Fitting a nanobody to a predicted acetyltransferase from Bacillota

The target is a predicted acetyltransferase from Bacillota, and the sequence shown may be one domain of it.

Target sequence: MTEMSLVLPTIQHENFANDFKKEFFENGESVINGSALFDQMEYRAWLENTKKNSSPATVQPNWVVATTFFAVRKSDEKLIGMIDIRHSLDNQLLAEYGGHIGYSILPSERRKGYATQMLKLGLDYAKTLNLKKVMLGCKSNNIASQKTIVKCGGKLTEQKTYVDNTPVNIYWIEL

Starting nanobody, numbered sequentially along the chain: QVQLQESGGGLVQAGGSLRLSCAASGNSISNYAMGWYRQAPGKEREFVAAINPFGNTNYADSVKGRFTISRDNAKNTVYLQMNSLKPEDTAVYYCASINSDYWGQGTQVTVSS

Structure prediction before any mutation:
């Protein structure tokens, strides 16, 4: 039924992941939401970081346990998105702005319904973490992300300003 | 593509035990979160247990302490050990690849009082 799988990053993904990041940068996008800082790190260091942060036994100080997935299209195995699922909001920036789930779709693959499918799979995963509801934040001017969140059951609960004065909408989804 | 096949269901008396198996074919499941779900007649399918690729487990409150999920990546198989079974555990049990939306056909578990 779904056109994609959420998979854990591996060393074999390195070239595909670097091409994915490059497309964002060439599209003038310096931030890749839901990438667990892949927009700021070399792939192999990033891969080790995501492995450490995926378990309570190895998570770094001041980080929350999180699962970072690549979204891979089933038909051709293309890397079309990233989604990061934080297991708690025990971090001030996550509790105030970032929420449990952040995600991005590859610029050339947007407006094809992939964001909705990816978010639904991420919500199914979040249910298995015994979360009863999840928080998502998005920029107030990001209409596409707002529509995706609402389509997946998101309710706007707050509008606030990030530290750089960017307006942000806060949504909650009951699981 | 992953195909999932459950086995090990059956009829058991309350307080008894069963072990369900979920054999996967087509692809390795070592990098997927795997789960067990159940559906009783006239009810919605509900989450039972999950295991992630790193071995971390999560359980529904109704089964915590009684059920144990495990995996054997060499056999490409996921297990659900069900102890101290209650009549309320009666359901069809499904294995799933949570990240990829692949499902088995289900295996019936019936717990008699």
């Amino acid at each position: 039924m779904t056109e994609m799988s959420l998979v854990l990053p591996t060393i074999q993904h390195e070239n595909f992941a670097n091409d994915f990041k490059k497309e964002f940068f060439e599209n003038g996008e310096s931030v890749i939401n839901g990438s667990a800082l892949f927009d700021q790190m070399e792939y192999r260091a990033w891969l080790e970081n995501t492995k450490k942060n995926s378990s309570p036994a190895t998570v770094q100080p001041n980080w929350v346990v999180a699962t970072t997935f690549f979204a891979v299209r089933k038909s051709d195995e293309k890397l079309i998105g990233m989604i990061d699922i934080r297991h708690s909001l025990d971090n001030q920036l996550l509790a105030e702005y970032g929420g449990h789930i952040g995600y991005s779709i590859l610029p050339s693959e947007r407006r094809k319904g992939y964001a909705t499918q990816m978010l639904k799979l991420g919500l199914d995963y979040a249910k298995t973490l015994n979360l009863k509801k999840v928080m998502l934040g998005c920029k107030s001017n990001n209409i596409a992300s707002q529509k995706t969140i609402v389509k997946c059951g998101g309710k706007l609960t707050e509008q606030k300003t990030y530290v750089d004065n960017t307006p942000v909408n806060i949504y909650w989804i009951e699981l | 593509q992953v195909q999932l096949q459950e086995s090990g269901g059956g009829l058991v008396q309350a307080g008894g035990s069963l072990r369900l198996s979920c054999a996967a074919s087509g692809n390795s499941i070592s990098n997927y979160a795997m789960g067990w779900y159940r559906q009783a007649p006239g009810k919605e399918r509900e989450f039972v247990a999950a295991i992630n690729p790193f071995g971390n487990t999560n359980y529904a409150d109704s089964v915590k302490g009684r059920f144990t999920i495990s995996r054997d990546n060499a056999k490409n198989t996921v297990y659900l050990q069900m102890n101290s079974l209650k009549p309320e555990d009666t359901a069809v049990y499904y294995c799933a690849s949570i990240n990829s939306d692949y499902w088995g056909q289900g295996t019936q578990v019936t717990v008699s009082s």

Nothing here was tested at the bench: the structures, the contacts and every effect on binding come from a model's predictions.

The first design carried the mutation N99G in CDR3, with the starting nanobody as the template. It was far superior by the score, and it became the new template. In the starting nanobody, N99 paired backbone to backbone with the target's L6, and its side chain also hydrogen-bonded to the L6 backbone and lay against the target's F69. Glycine kept only the backbone pairing. Elsewhere, the binder's N31 gained a backbone pairing with the target's L8, Y32 came to rest on S5, and N52 reached Y125. One plausible reading is that the asparagine side chain was bulkier than this spot needed, and that removing it let the neighboring loops settle more closely.

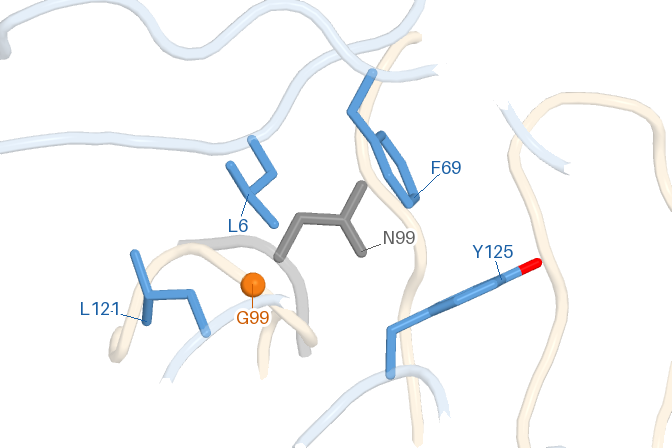
Close-up of N99G, with the old side chain in gray, the new one in orange and the target's L6, F69, L121 and Y125 in blue. These views use one predicted model apiece and draw its polar contacts as dashes; the text goes by what most predictions agree on, which may be fewer bonds.

The next design added P53A in CDR2. It came out ahead in the prediction, by a plain margin, and was carried forward as the template. Both the proline and the alanine touched the target's L8, so that contact survived the change. Around it, the binder's N52 moved its contact from Y125 to L8, N31 lost its own contact with L8, and N56 exchanged a hydrogen bond to the backbone of S54 for one to the S54 side chain. Alanine is small and nonpolar, which probably suits a place beside a leucine.

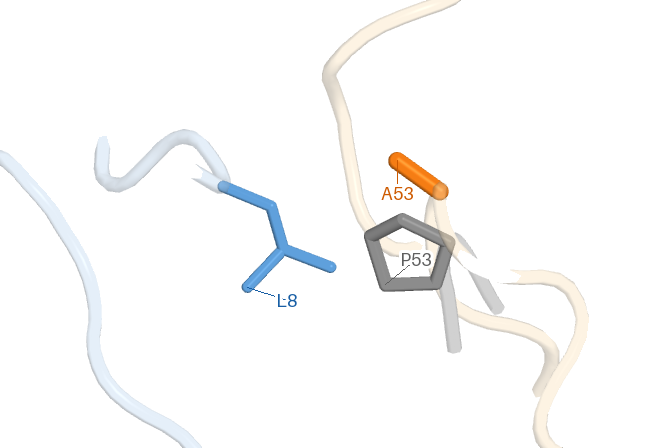
Close-up of P53A, showing the target's L8.

The third design tried I98M in CDR3. The result was a large predicted loss, and the template stayed as it was. I98 had been lying against the target's Y125 and T128. With methionine, the model did not settle on a trustworthy arrangement of the complex, so no new contacts can be read from it. Both side chains are nonpolar, so polarity does not account for the drop; the longer, more flexible methionine may simply fill this site less well.

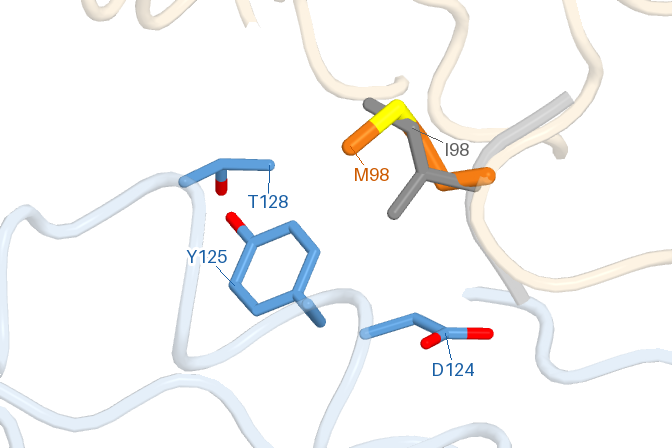
Close-up of I98M, with the variant laid onto the earlier design's pose and the target's D124, Y125 and T128 shown.

The fourth design returned to position 53 with A53D. It was far inferior by the score and was not kept. The alanine had sat against the target's L8, while the aspartate had only a slight contact with it. N52 lost both its contact with L8 and its hydrogen bond to Y125. N31 picked up new contacts with L8 and T10 but gave up V7. A charged group next to a leucine is a poor match in polarity, and that is the likely cost here.

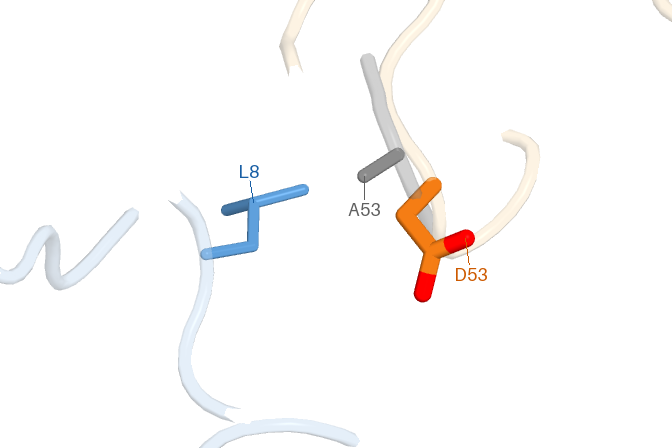
Close-up of A53D, showing the target's L8.

Then came Y102R, at the end of CDR3. This design fell far behind in the prediction, and the template was unchanged. The tyrosine had rested against the target's M1 and K74. Arginine placed a positive charge close to K74, which is also positive, and repulsion between the two probably contributed. The damage was not confined to that residue: I98 lost its contact with T128, and S100 lost its hydrogen bond to S5.

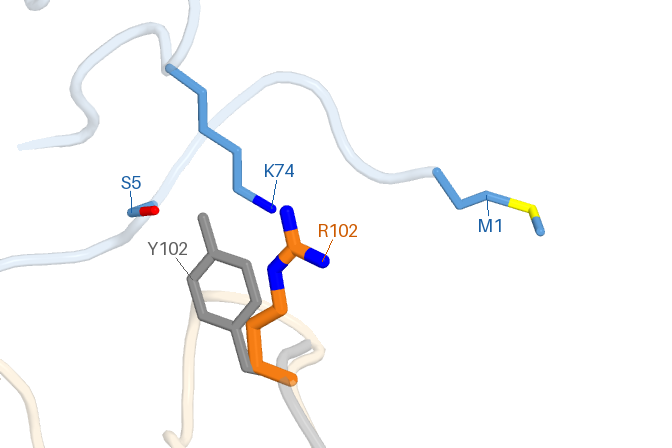
Close-up of Y102R, showing the target's M1, S5 and K74.

The following design carried Y32N in CDR1. A large predicted loss followed, and the mutation was dropped. Y32 had covered the target's S5 and V7 with its ring; asparagine made only faint contact with L6 and V7. N31 also lost V7, and N52 lost both L8 and its hydrogen bond to Y125. Asparagine is smaller and more polar than tyrosine, so it probably could not replace the broad surface of the aromatic ring.

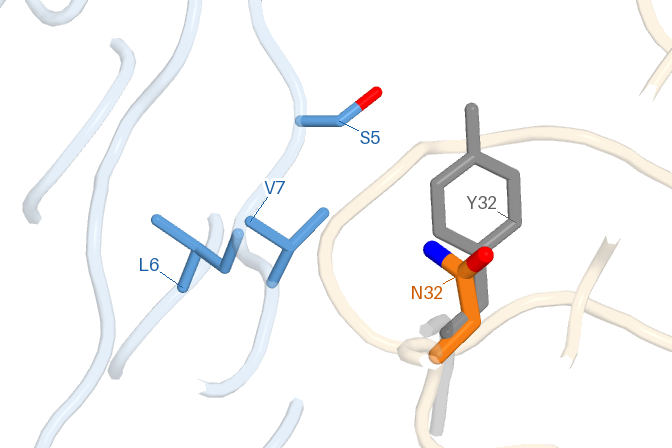
Close-up of Y32N, showing the target's S5, L6 and V7.

Position 102 was changed again, this time with Y102D. By the score this design was far inferior, and the template stood. Opposite charges attract, so aspartate near the target's K74 might look promising on paper. In the model it scarcely met K74 and lost M1 altogether. S100 lost its hydrogen bond to S5 and D101 its contact with T2, although I98 gained one with D124. The short aspartate probably gave up more surface than its charge could repay.

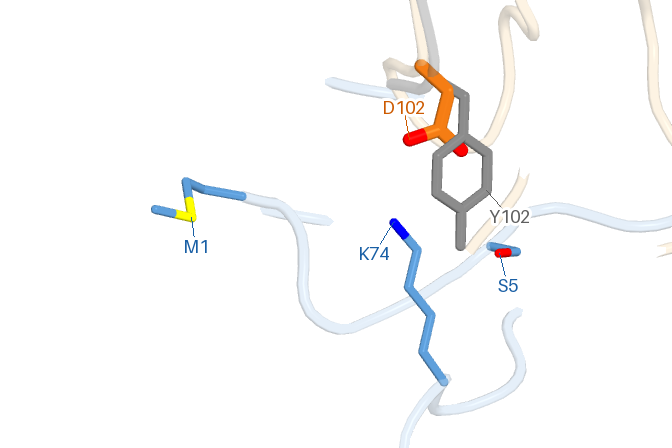
Close-up of Y102D, showing the target's M1, S5 and K74.

The next design had N58G in CDR2. It came out far behind in the prediction and was set aside. N58 had lain against the target's L129, whereas glycine, with no side chain to offer, had only a marginal contact with T128. N31 lost V7 and N52 lost L8, while the hydrogen bond from N56 moved from the S54 side chain to its backbone. The missing side chain is the simplest explanation.

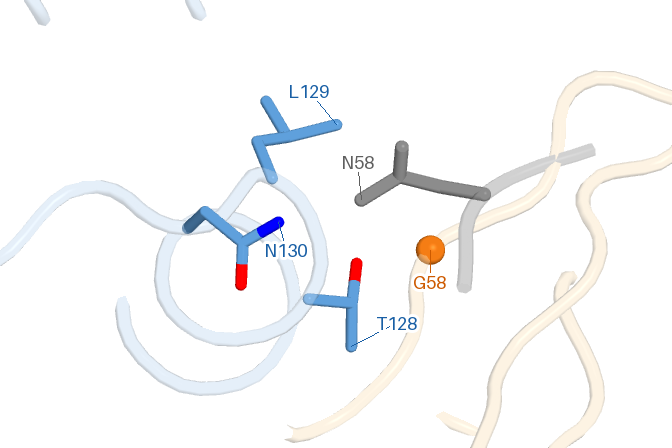
Close-up of N58G, showing the target's T128, L129 and N130.

Next was N31Y in CDR1. The model gave it a large predicted loss, and the template remained. This is a result the contacts do not explain. Tyrosine kept the contact with the target's V7, added one with T10, and showed a backbone pairing with L8. It is possible that the bulk of the ring carries a cost that a list of contacts does not show.

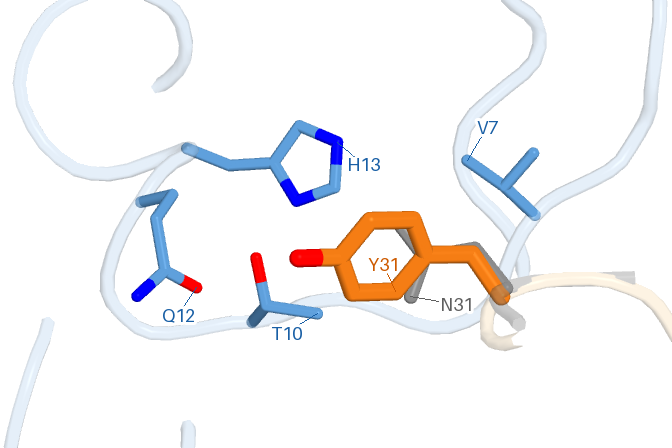
Close-up of N31Y, showing the target's V7, T10, Q12 and H13.

Another design at position 102 carried Y102F. It was inferior by the score, though not by as wide a margin as the arginine and aspartate versions, and it was not adopted. Phenylalanine kept the contact with the target's M1 but lost the one with K74. The two side chains differ only by a hydroxyl group, so the ring alone does not seem to be enough, and the polar tip of the tyrosine probably matters near the lysine.

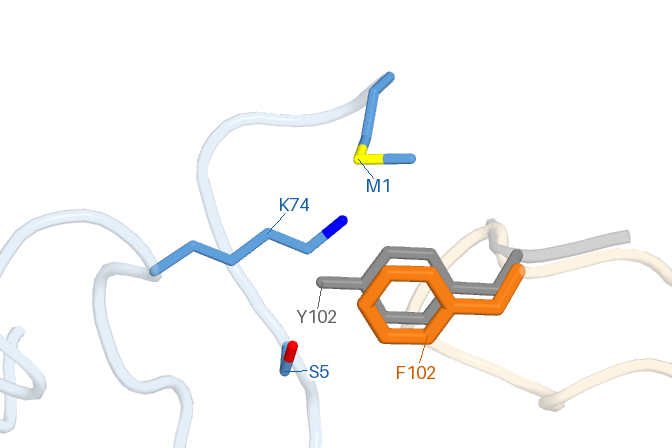
Close-up of Y102F, showing the target's M1, S5 and K74.

The mutation after that was N56K in CDR2. This design ended far behind in the prediction, and the template was retained. N56 had made a hydrogen bond to the target's S54 and rested against it. With lysine, the model gave no dependable placement of the binder, so the new contacts are unknown. A long, charged side chain may be a poor substitute for a compact, neutral one beside a serine.

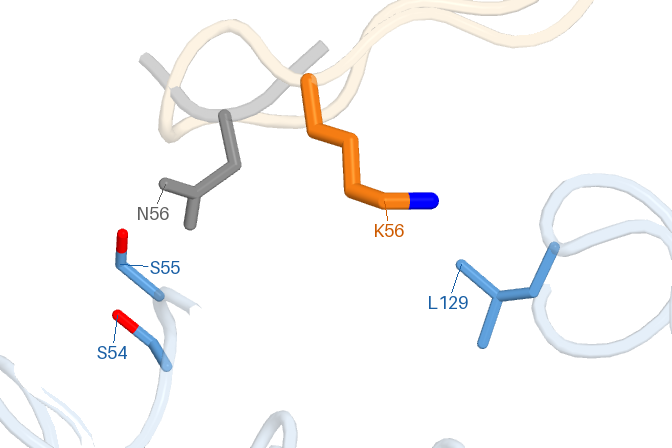
Close-up of N56K, showing the target's S54, S55 and L129.

F54G, also in CDR2, was next. The outcome was a large predicted loss, and the template did not change. F54 had spread over the target's L8, T50, K51 and S54, the widest reach of any single side chain changed so far. Once it was cut back to glycine, the model could no longer place the complex with confidence. Losing a large aromatic surface is the likely reason.

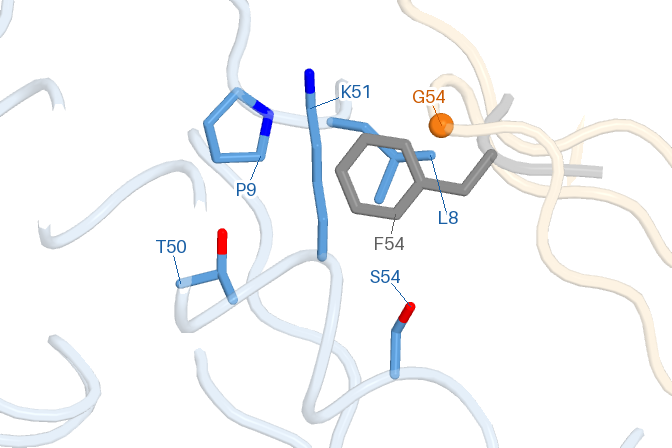
Close-up of F54G, showing the target's L8, P9, T50, K51 and S54.

The next design made the change N52D in CDR2. It was superior by the score, by a plain margin, and became the new template. N52 had touched the target's L8 and hydrogen-bonded to Y125; aspartate kept the first contact and lost the second. Nearby, N56 gained a hydrogen bond to the backbone of S54 and a contact with S55. The gains at N56 may have helped, but the contacts do not clearly show why losing a hydrogen bond at position 52 should come with a better score.

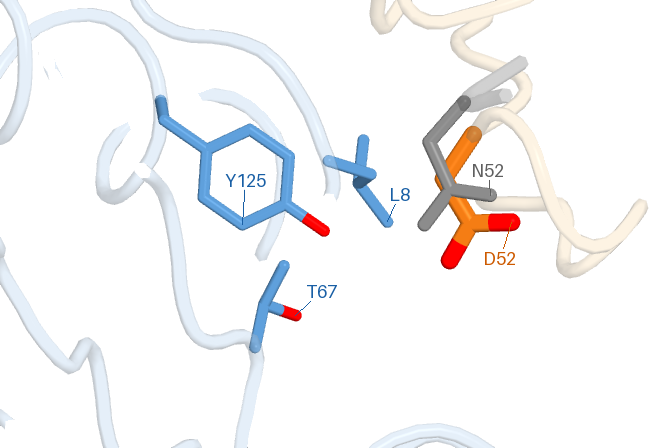
Close-up of N52D, showing the target's L8, T67 and Y125.

On this template, position 31 was tried again with N31W. The design came out behind in the prediction, and the mutation was not kept. Tryptophan preserved the backbone pairing with the target's L8 and added contacts with T10 and H13, yet the score still fell. As with tyrosine, extra contacts did not bring a gain, which fits the idea that a large ring is unwelcome here without proving it.

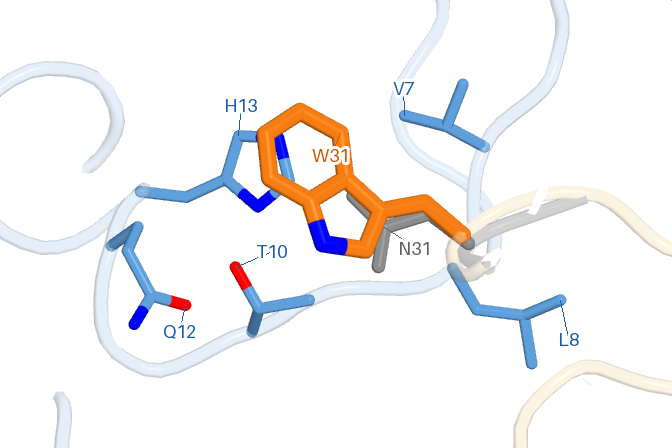
Close-up of N31W, showing the target's V7, L8, T10, Q12 and H13.

The last design tested N58G once more, now with D52 in the template. Again there was a large predicted loss, and the template stayed. Here N58 had hydrogen-bonded to the backbone of the target's T128, and glycine was left with little more than a brush against that residue. D52 lost L8, N56 lost its hydrogen bond to the S54 side chain, and S100 lost one to T2. The same mutation failed by the score on two templates, which strengthens the inference that this side chain is useful.

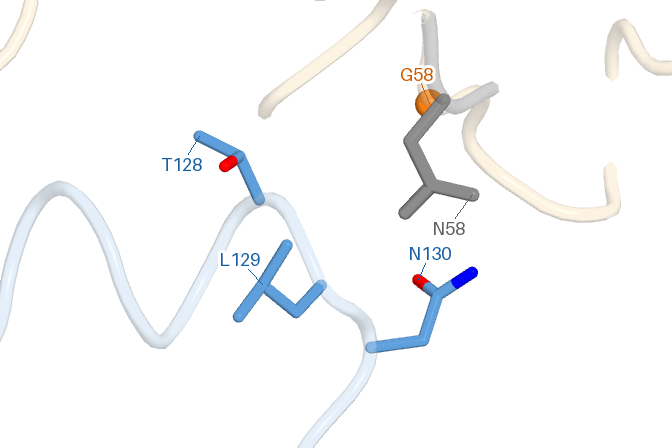
Close-up of N58G on the later template, showing the target's T128, L129 and N130.

The best design overall therefore carries N52D/P53A/N99G, and it was far superior to the starting nanobody by the score.

Final nanobody sequence: QVQLQESGGGLVQAGGSLRLSCAASGNSISNYAMGWYRQAPGKEREFVAAIDAFGNTNYADSVKGRFTISRDNAKNTVYLQMNSLKPEDTAVYYCASIGSDYWGQGTQVTVSS

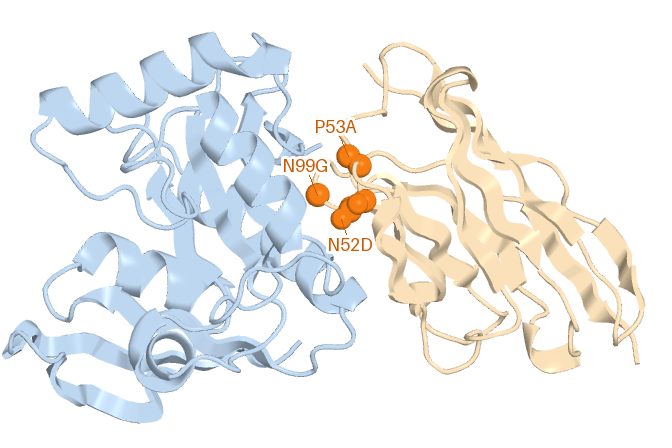
The whole final complex, with the target in pale blue, the binder in pale orange and the side chains that differ from the start as orange spheres.

What does this target want from a binder? The predictions favor aromatic side chains at three places. Y32 covers S5 and V7, and F54 covers L8, K51 and S54; asparagine at 32 and glycine at 54 were both costly. At 102 the predictions favor a complete tyrosine beside K74, since arginine, aspartate and even phenylalanine all scored lower. I98 should stay a compact nonpolar residue against Y125 and T128, with the caution that only methionine was tried in its place.

Around S54 and T128, the predictions favor modest, neutral polar side chains: N56 for S54, where lysine did badly, and N58 for T128, where glycine did badly twice. Beside L8, position 53 should be small and uncharged. Alanine scored better than proline, and aspartate much worse. Yet aspartate was favored one residue earlier, at 52, so a charge has to be judged position by position, and the reason for that gain remains open.

At position 99, glycine was favored over asparagine, with the backbone pairing to L6 preserved. N31 also pairs with L8 through its backbone, and the predictions advise against large aromatic rings there, even when they add contacts. The broader lesson is to protect the backbone pairings and the aromatic anchors, to keep side chains small where the backbone does the work, and not to treat a longer list of contacts as proof of a better design.